An arginine, flanked by a second arginine on a proline-rich loop, marked the binding site on the stress responsive A B barrel domain from Fusarium. The binder was a 77-residue miniprotein that met this loop with two helices.

Target sequence: MSQPIYRVTLFKIPREEDQQKVLDIYNSMPPRVLKGRRPYVRLVTVGKPKPDQRAQGFTVAAVSRFDTPDDMAFYDNECPCHAELKTFAKSVHEGMVMVYFDNELLSI

Starting binder sequence: LVEAYKAEERRILVQAQITVQRIFDTQDILKQVPGGSKRAARLERILDPLSDRLERLLEEPQRVKAKREAAEAALNQ

Predicted complex (target, then binder):
């Protein structure tokens, strides 16, 4: 059984109203990101980075978790809810970072 | 009025998130129960009502959002 996939997405969105709209889209996502009738994105959380010079100008941060690579592929390629988010974010951001990774923390 | 609609929108979204978590919790239990068992069948039957509830909760935010936006427009006149 594969390890869960964690995904971190950061946006540089200069206008505060646009930042809030991205947050609103993310807040609506947990019940809307479905395969058929079932949710498939285990974790969706979002926030605005606190003031800190190490934040490097990023203004929205999101973390998500997928049980399988197929779930993340569906999120990227087939999910209408995520397509809506990507379209809006692309229209307002001046840069983004996305990384995804297996959890390497040793635990039981 | 606008604040009341915002509060209602938040309540609906919270209930939707709780419902999503209940679906995931049920699915996690199913992974640990022998396939074809009576317990597995009972757990699978719980998933349909949870999915029904999620669908209803998705329908309500659109109506509440429309009412909030109308109230906001009225305040700006």
């Amino acid at each position: 059984m594969s390890q869960p996939i964690y995904r971190v997405t950061l946006f540089k969105i200069p206008r505060e109203e646009d930042q809030q709209k991205v947050l609103d889209i993310y807040n609506s996502m947990p019940p809307r990101v479905l395969k058929g009738r079932r949710p498939y994105v285990r974790l969706v959380t979002v926030g605005k980075p606190k003031p800190d010079q190490r934040a490097q100008g990023f203004t929205v941060a999101a973390v998500s978790r997928f049980d399988t690579p197929d779930d993340m592929a569906f999120y990227d390629n087939e999910c209408p809810c995520h397509a809506e988010l990507k379209t809006f974010a692309k229209s307002v951001h001046e840069g983004m970072v996305m990384v995804y990774f297996d959890n390497e923390l040793l635990s039981i | 009025l606008v604040e009341a609609y915002k509060a209602e929108e938040r309540r609906i979204l919270v209930q939707a998130q709780i419902t999503v978590q209940r679906i995931f919790d049920t699915q996690d239990i199913l992974k640990q129960v022998p396939g074809g068992s009576k317990r597995a069948a009972r757990l699978e039957r719980i998933l349909d009502p949870l999915s029904d509830r999620l669908e209803r909760l998705l329908e309500e935010p659109q109506r509440v959002k429309a009412k909030r936006e109308a109230a906001e427009a009225a305040l700006n006149q």

That arginine, the target's Arg37, lay between Pro30, Pro31 and Arg32 on one side and Arg38, Pro39 and the strand residue Arg42 on the other. All structures and outcomes here came from prediction, and none was measured. Each step mutated the template, meaning the best binder so far, and was compared with it.

## Step 1: Position 13

Leucine 13, in the binder's first helix, was changed to glutamine; it had only grazed the target's Asn27 and Ser28. Computed binding stayed level, and the template was kept. Glutamine made the same faint contacts, suggesting that this edge position tolerated a polar group.

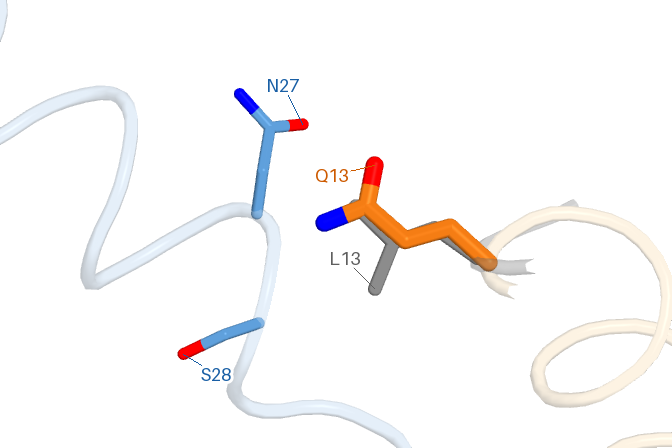
Leucine 13 to glutamine near the target's Asn27 and Ser28, with the old side chain gray, the new one orange and target residues blue. Only one of the repeated predictions is pictured each time, with dashes for its possible hydrogen bonds; the text follows the consensus of the predictions, so the two can differ.

## Step 2: Position 16

The mutation was alanine 16 to tyrosine, where the first helix rested on the target's Pro31. The variant scored below the template and could not be placed reliably on the target. A space suited to a methyl group probably had no room for an aromatic ring.

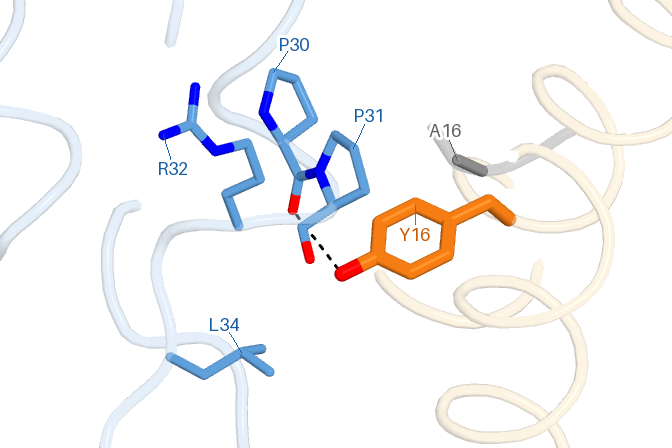
Alanine 16 to tyrosine, with the target's Pro30, Pro31, Arg32 and Leu34.

## Step 3: Positions 24, 47 and 52

This step combined phenylalanine 24 to tyrosine, leucine 47 to glutamate and aspartate 52 to tyrosine. On the target, the phenylalanine had covered Pro39, Tyr40, Val41 and Arg42, the leucine had touched Arg38, and the aspartate had paired with Arg37. Computed binding fell sharply. No dependable complex emerged, and the loss could not be assigned to any one mutation.

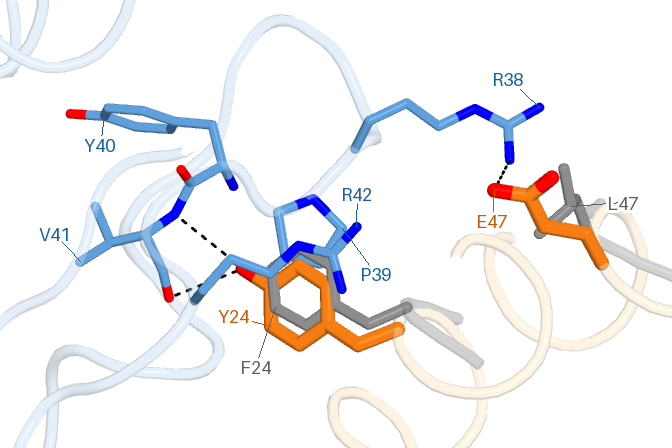
Phenylalanine 24 to tyrosine and leucine 47 to glutamate, with the target's Arg38 through Arg42.

## Step 4: Position 24

Phenylalanine 24, lying across the target's Pro39 through Arg42, was changed to histidine. Predicted binding was essentially unchanged, so phenylalanine stayed. Histidine left Tyr40 and Val41 but still met Pro39 and Arg42, hydrogen-bonding to the latter, while the binder's Val20 reached the target's Pro30. The flat ring and new bond may have offset the smaller footprint.

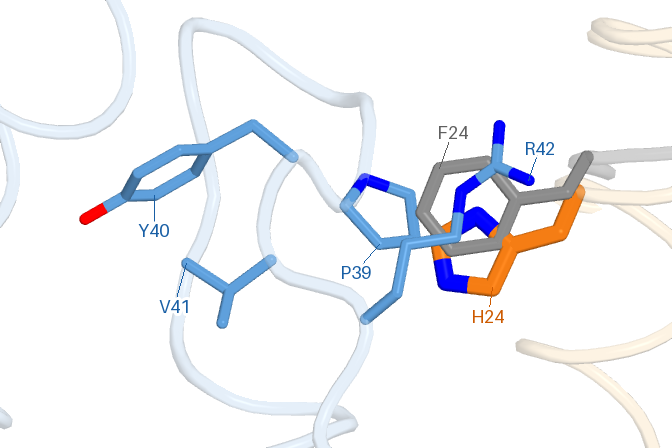
Phenylalanine 24 to histidine, with the target's Pro39 through Arg42.

## Step 5: Positions 20 and 58

Valine 20 to leucine was paired with leucine 58 to methionine. The valine had sat against the target's Pro31 and Pro39, and the leucine, in the second helix, against Pro31 and Arg32. Together the mutations were expected to hurt. The binder's Leu20 added Pro30 and its Glu44 paired with Arg38, but Met58 lost Arg32. Crowding among the prolines or a looser fit at 58 could have outweighed the gains.

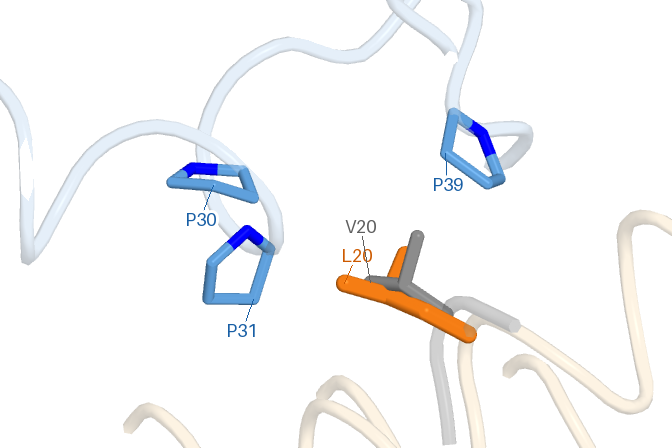
Valine 20 to leucine, with the target's Pro30, Pro31 and Pro39.

## Step 6: Positions 51 and 52

The second helix received serine 51 to alanine and aspartate 52 to asparagine. The serine had touched the target's Arg37 and hydrogen-bonded to its backbone and to Arg38; the aspartate had formed a salt bridge with Arg37. The variant scored about level and was not adopted. Ala51 still touched Arg37 and Asn52 hydrogen-bonded to it, so the original polar bonds appeared dispensable.

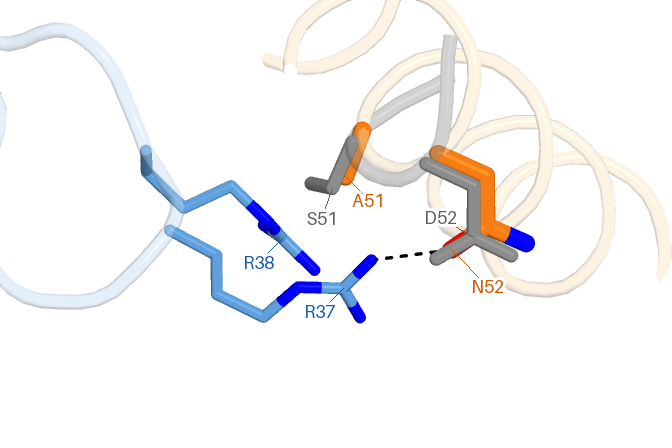
Serine 51 to alanine and aspartate 52 to asparagine, with the target's Arg37 and Arg38.

## Step 7: Positions 28 and 55

Aspartate 28 to alanine and glutamate 55 to arginine replaced acids that had formed salt bridges with the target's Arg42 and Arg37, respectively. Computed binding went down, and the binder's placement became uncertain. Losing both acids while adding positive charge near Arg37 was a plausible cause, though the mutations were not separated.

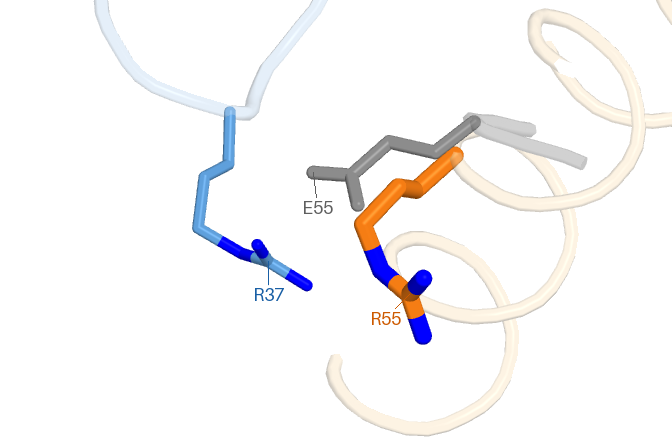
Glutamate 55 to arginine, with the target's Arg37.

## Step 8: Position 17

In the first helix, glutamine 17 was changed to arginine where it lay against the target's Pro30. The mutation was expected to help, and the variant became the template. Arginine touched the same proline, so the contacts did not explain the gain. Its long chain may have covered the ring better while leaving the charged tip in solvent.

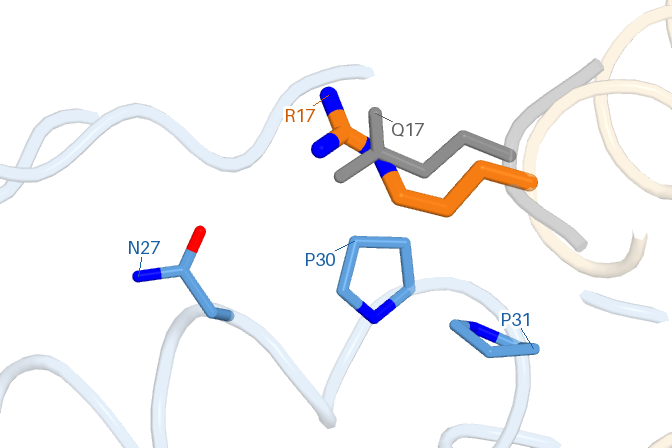
Glutamine 17 to arginine, with the target's Asn27, Pro30 and Pro31.

## Step 9: Positions 24 and 51

Phenylalanine 24 to valine was combined with serine 51 to proline. The old residues had contacted the target's Pro39 through Arg42, and Arg37 and Arg38, respectively. The variant scored far below the template, with no reliable binding arrangement. Valine offers little reach and proline disrupts helices, so either could have been responsible.

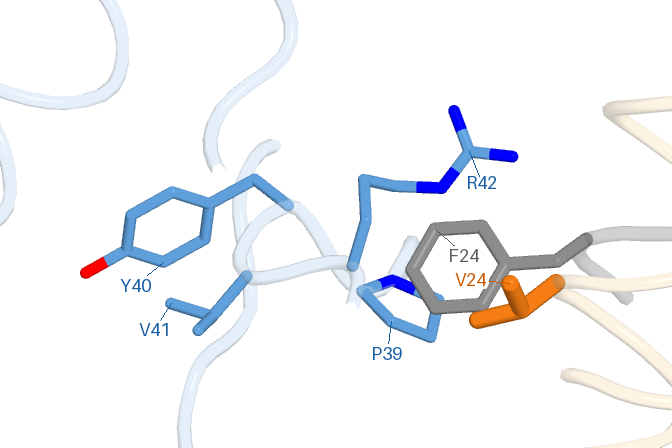
Phenylalanine 24 to valine, with the target's Pro39 through Arg42.

## Step 10: Positions 49 and 58

The mutations were proline 49 to alanine and leucine 58 to tyrosine. The proline had no persistent target contact, and in this template the leucine touched only the target's Pro31. Computed binding went up, and both were carried forward. Tyr58 spanned Pro31 and Arg32, the binder's Val20 shifted from Pro31 to Pro30, and Ala49 stayed clear of the target. Broader aromatic packing, a steadier second helix or both may have contributed.

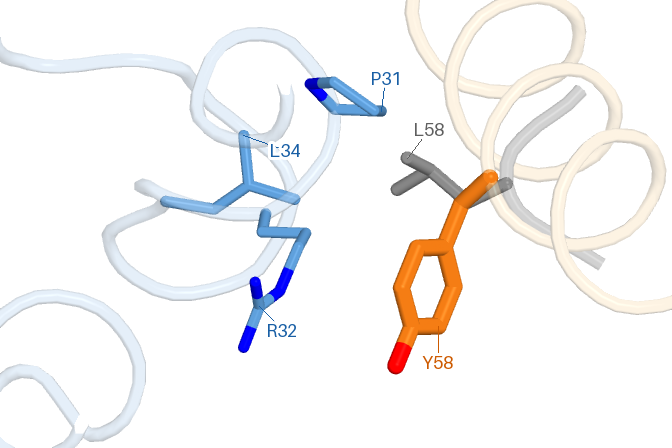
Leucine 58 to tyrosine, with the target's Pro31, Arg32 and Leu34.

## Step 11: Positions 13, 20 and 55

This variant carried leucine 13 to phenylalanine, valine 20 to isoleucine and glutamate 55 to tyrosine. On the target, the leucine by now touched Ser28 and Pro31, the valine touched Pro30 and Pro39, and the glutamate paired with Arg37. A large drop in computed binding followed. Phe13 met only Asn27, Ile20 kept both prolines, and Tyr55 lay against Arg37 without a salt bridge. The lost charge pair or displaced packing may have mattered, despite a new contact between the binder's Leu54 and Pro39.

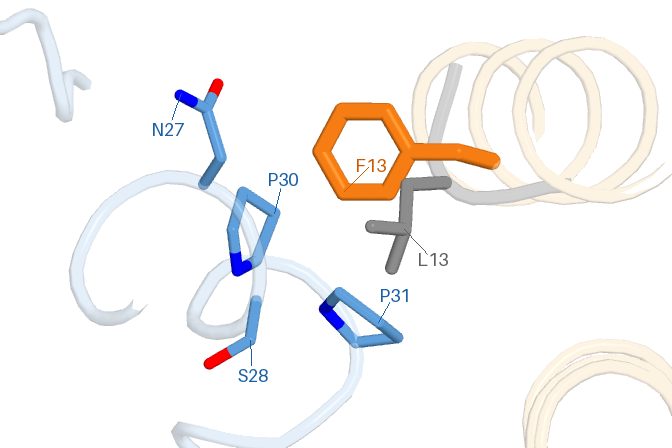
Leucine 13 to phenylalanine, with the target's Asn27, Ser28, Pro30 and Pro31.

## Step 12: Positions 24 and 28

Phenylalanine 24 to arginine and aspartate 28 to serine replaced the ring over the target's Pro39 through Arg42 and the acid paired with Arg42. The combination was expected to hurt greatly. Arg24 touched Pro39 and hydrogen-bonded to the Val41 backbone, but brought positive charge against Arg42. Ser28 made no lasting contact, and the binder's Leu13 lost its packing. Exchanging attraction for repulsion at Arg42 was a likely contributor.

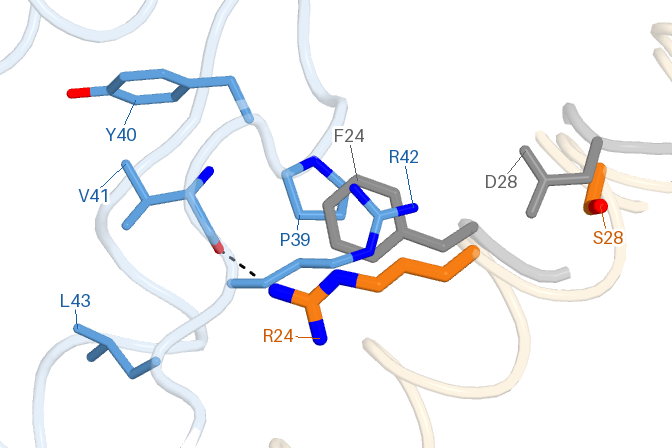
Phenylalanine 24 to arginine and aspartate 28 to serine, with the target's Pro39 through Leu43.

## Step 13: Positions 24 and 27

Phenylalanine 24 to leucine accompanied glutamine 27 to phenylalanine. The original ring had covered the target's Pro39 through Arg42, while the glutamine had only brushed Arg38. This variant scored below the template. Leu24 kept just Pro39 and Arg42, and Phe27 lay against Arg38. The binder's Asp25 and Lys31 paired with the target's Arg42 and Asp67, respectively, but its Asp28 neared Asp67 and its Leu13 lost contact. Either mutation may have shifted the first helix unfavorably.

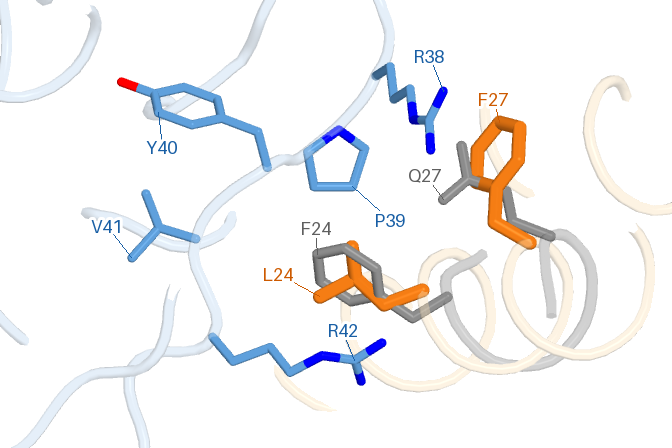
Phenylalanine 24 to leucine and glutamine 27 to phenylalanine, with the target's Arg38 through Arg42.

## Step 14: Position 17

Arginine 17, resting on the target's Pro30, was changed to leucine. Computed binding went down steeply. Leucine still touched Pro30, but the binder's Leu13 and Tyr58 both lost Pro31, even as its Val20 regained it. With arginine also outscoring glutamine, the position seemed to favor length and a polar tip over simple hydrophobicity.

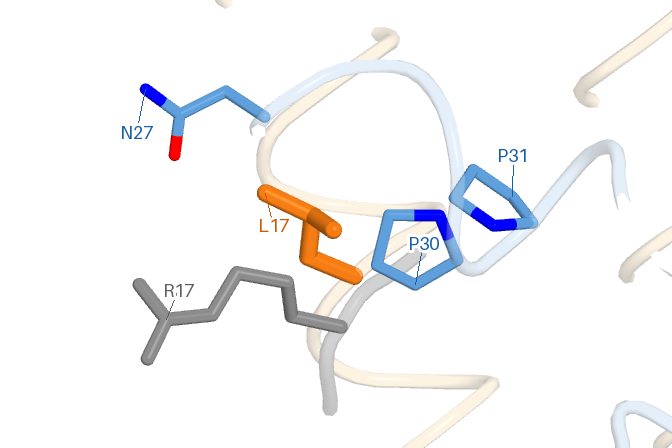
Arginine 17 to leucine, with the target's Asn27, Pro30 and Pro31.

## Step 15: Position 58

The mutation was tyrosine 58 to glutamine, replacing a ring that spanned the target's Pro31 and Arg32. It was expected to hurt. Glutamine reached only Pro31, and the binder's Leu13 lost the target's Ser28. The tyrosine therefore contributed in its own right, probably by offering both residues a broad, flat face.

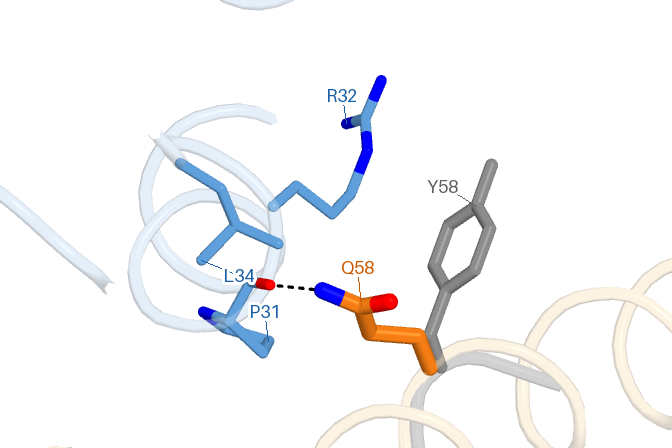
Tyrosine 58 to glutamine, with the target's Pro31, Arg32 and Leu34.

## Step 16: Positions 1, 27 and 61

Leucine 1 to serine, glutamine 27 to methionine and proline 61 to phenylalanine were made together. Only the glutamine had been in touch with the target, marginally, at Arg38. The variant scored far above the template and replaced it. Met27 settled against Arg38, and the binder's Asp48 gained a salt bridge with Arg37, while Ser1 and Phe61 made no sustained contact. Better packing and removal of a helical proline were both plausible causes, but neither was isolated.

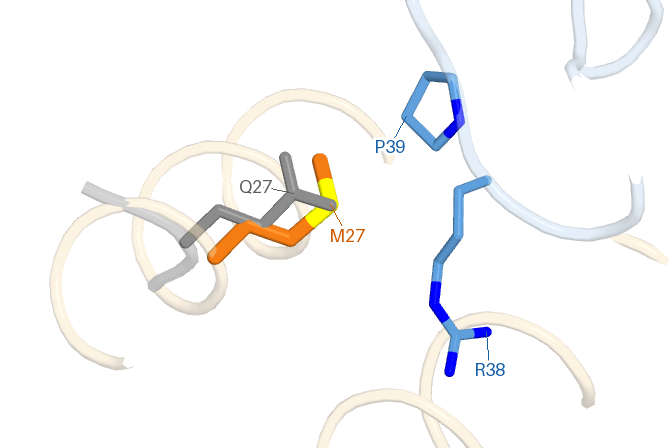
Glutamine 27 to methionine, with the target's Arg38 and Pro39.

## Step 17: Positions 12, 27 and 48

This step combined isoleucine 12 to leucine, methionine 27 to glutamate and aspartate 48 to glutamate. The isoleucine had no regular contact, the methionine lay on the target's Arg38, and the aspartate bridged Arg37 and Arg38. Computed binding hardly moved, and the template stood. Glu27 paired with Arg38, Glu48 kept only Arg37, and Leu12 remained out of contact. The binder's Leu47 also touched Arg38, which seemed to have exchanged partners at little cost.

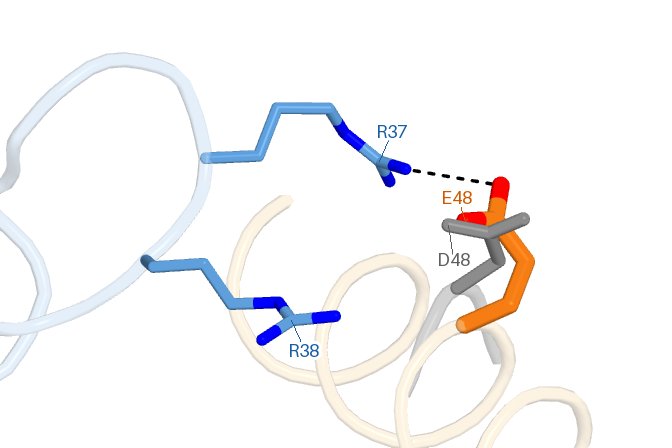
Aspartate 48 to glutamate, with the target's Arg37 and Arg38.

## The resulting design

The best design came from step 16. It carried Ser1, Arg17, Met27, Ala49, Tyr58 and Phe61, scored far above the starting binder, and had a confidently predicted interface.

Its sequence was: SVEAYKAEERRILVQARITVQRIFDTMDILKQVPGGSKRAARLERILDALSDRLERLYEEFQRVKAKREAAEAALNQ

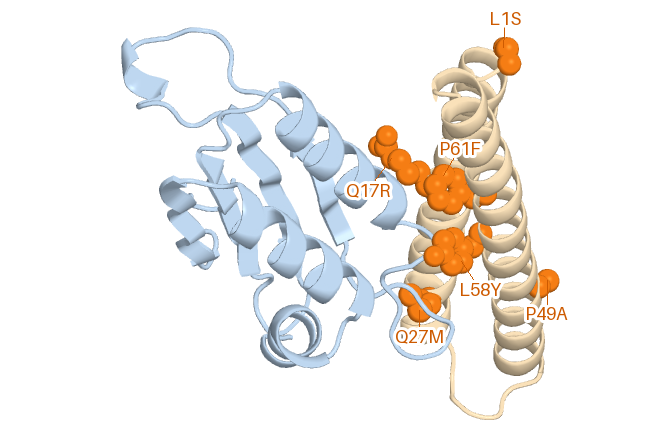
The final complex, with the target pale blue, the binder pale orange and side chains differing from the start as orange spheres.

Over the target's prolines, the predictions favored compact binder residues, Ala16 and Val20, supported by Leu13, Ile23 and Leu54. They favored arginine at 17 against Pro30, tyrosine at 58 across Pro31 and Arg32, and phenylalanine or histidine at 24 between Pro39 and Arg42.

Around the target's arginines, the best model placed acids at binder positions 28, 44, 48, 52 and 55, although asparagine at 52 was tolerated together with alanine at 51. Position 27 could meet Arg38 with methionine or, alongside Glu48, with glutamate. Both gains involving the second helix also removed a proline from it.

The predictions argued against a bulky ring at 16, leucine at 17 and glutamine at 58. Less certainly, because these came in combinations, they disfavored non-aromatic residues at 24, proline at 51, loss of the acids at 28 and 55, and new positive charge facing Arg37 or Arg42.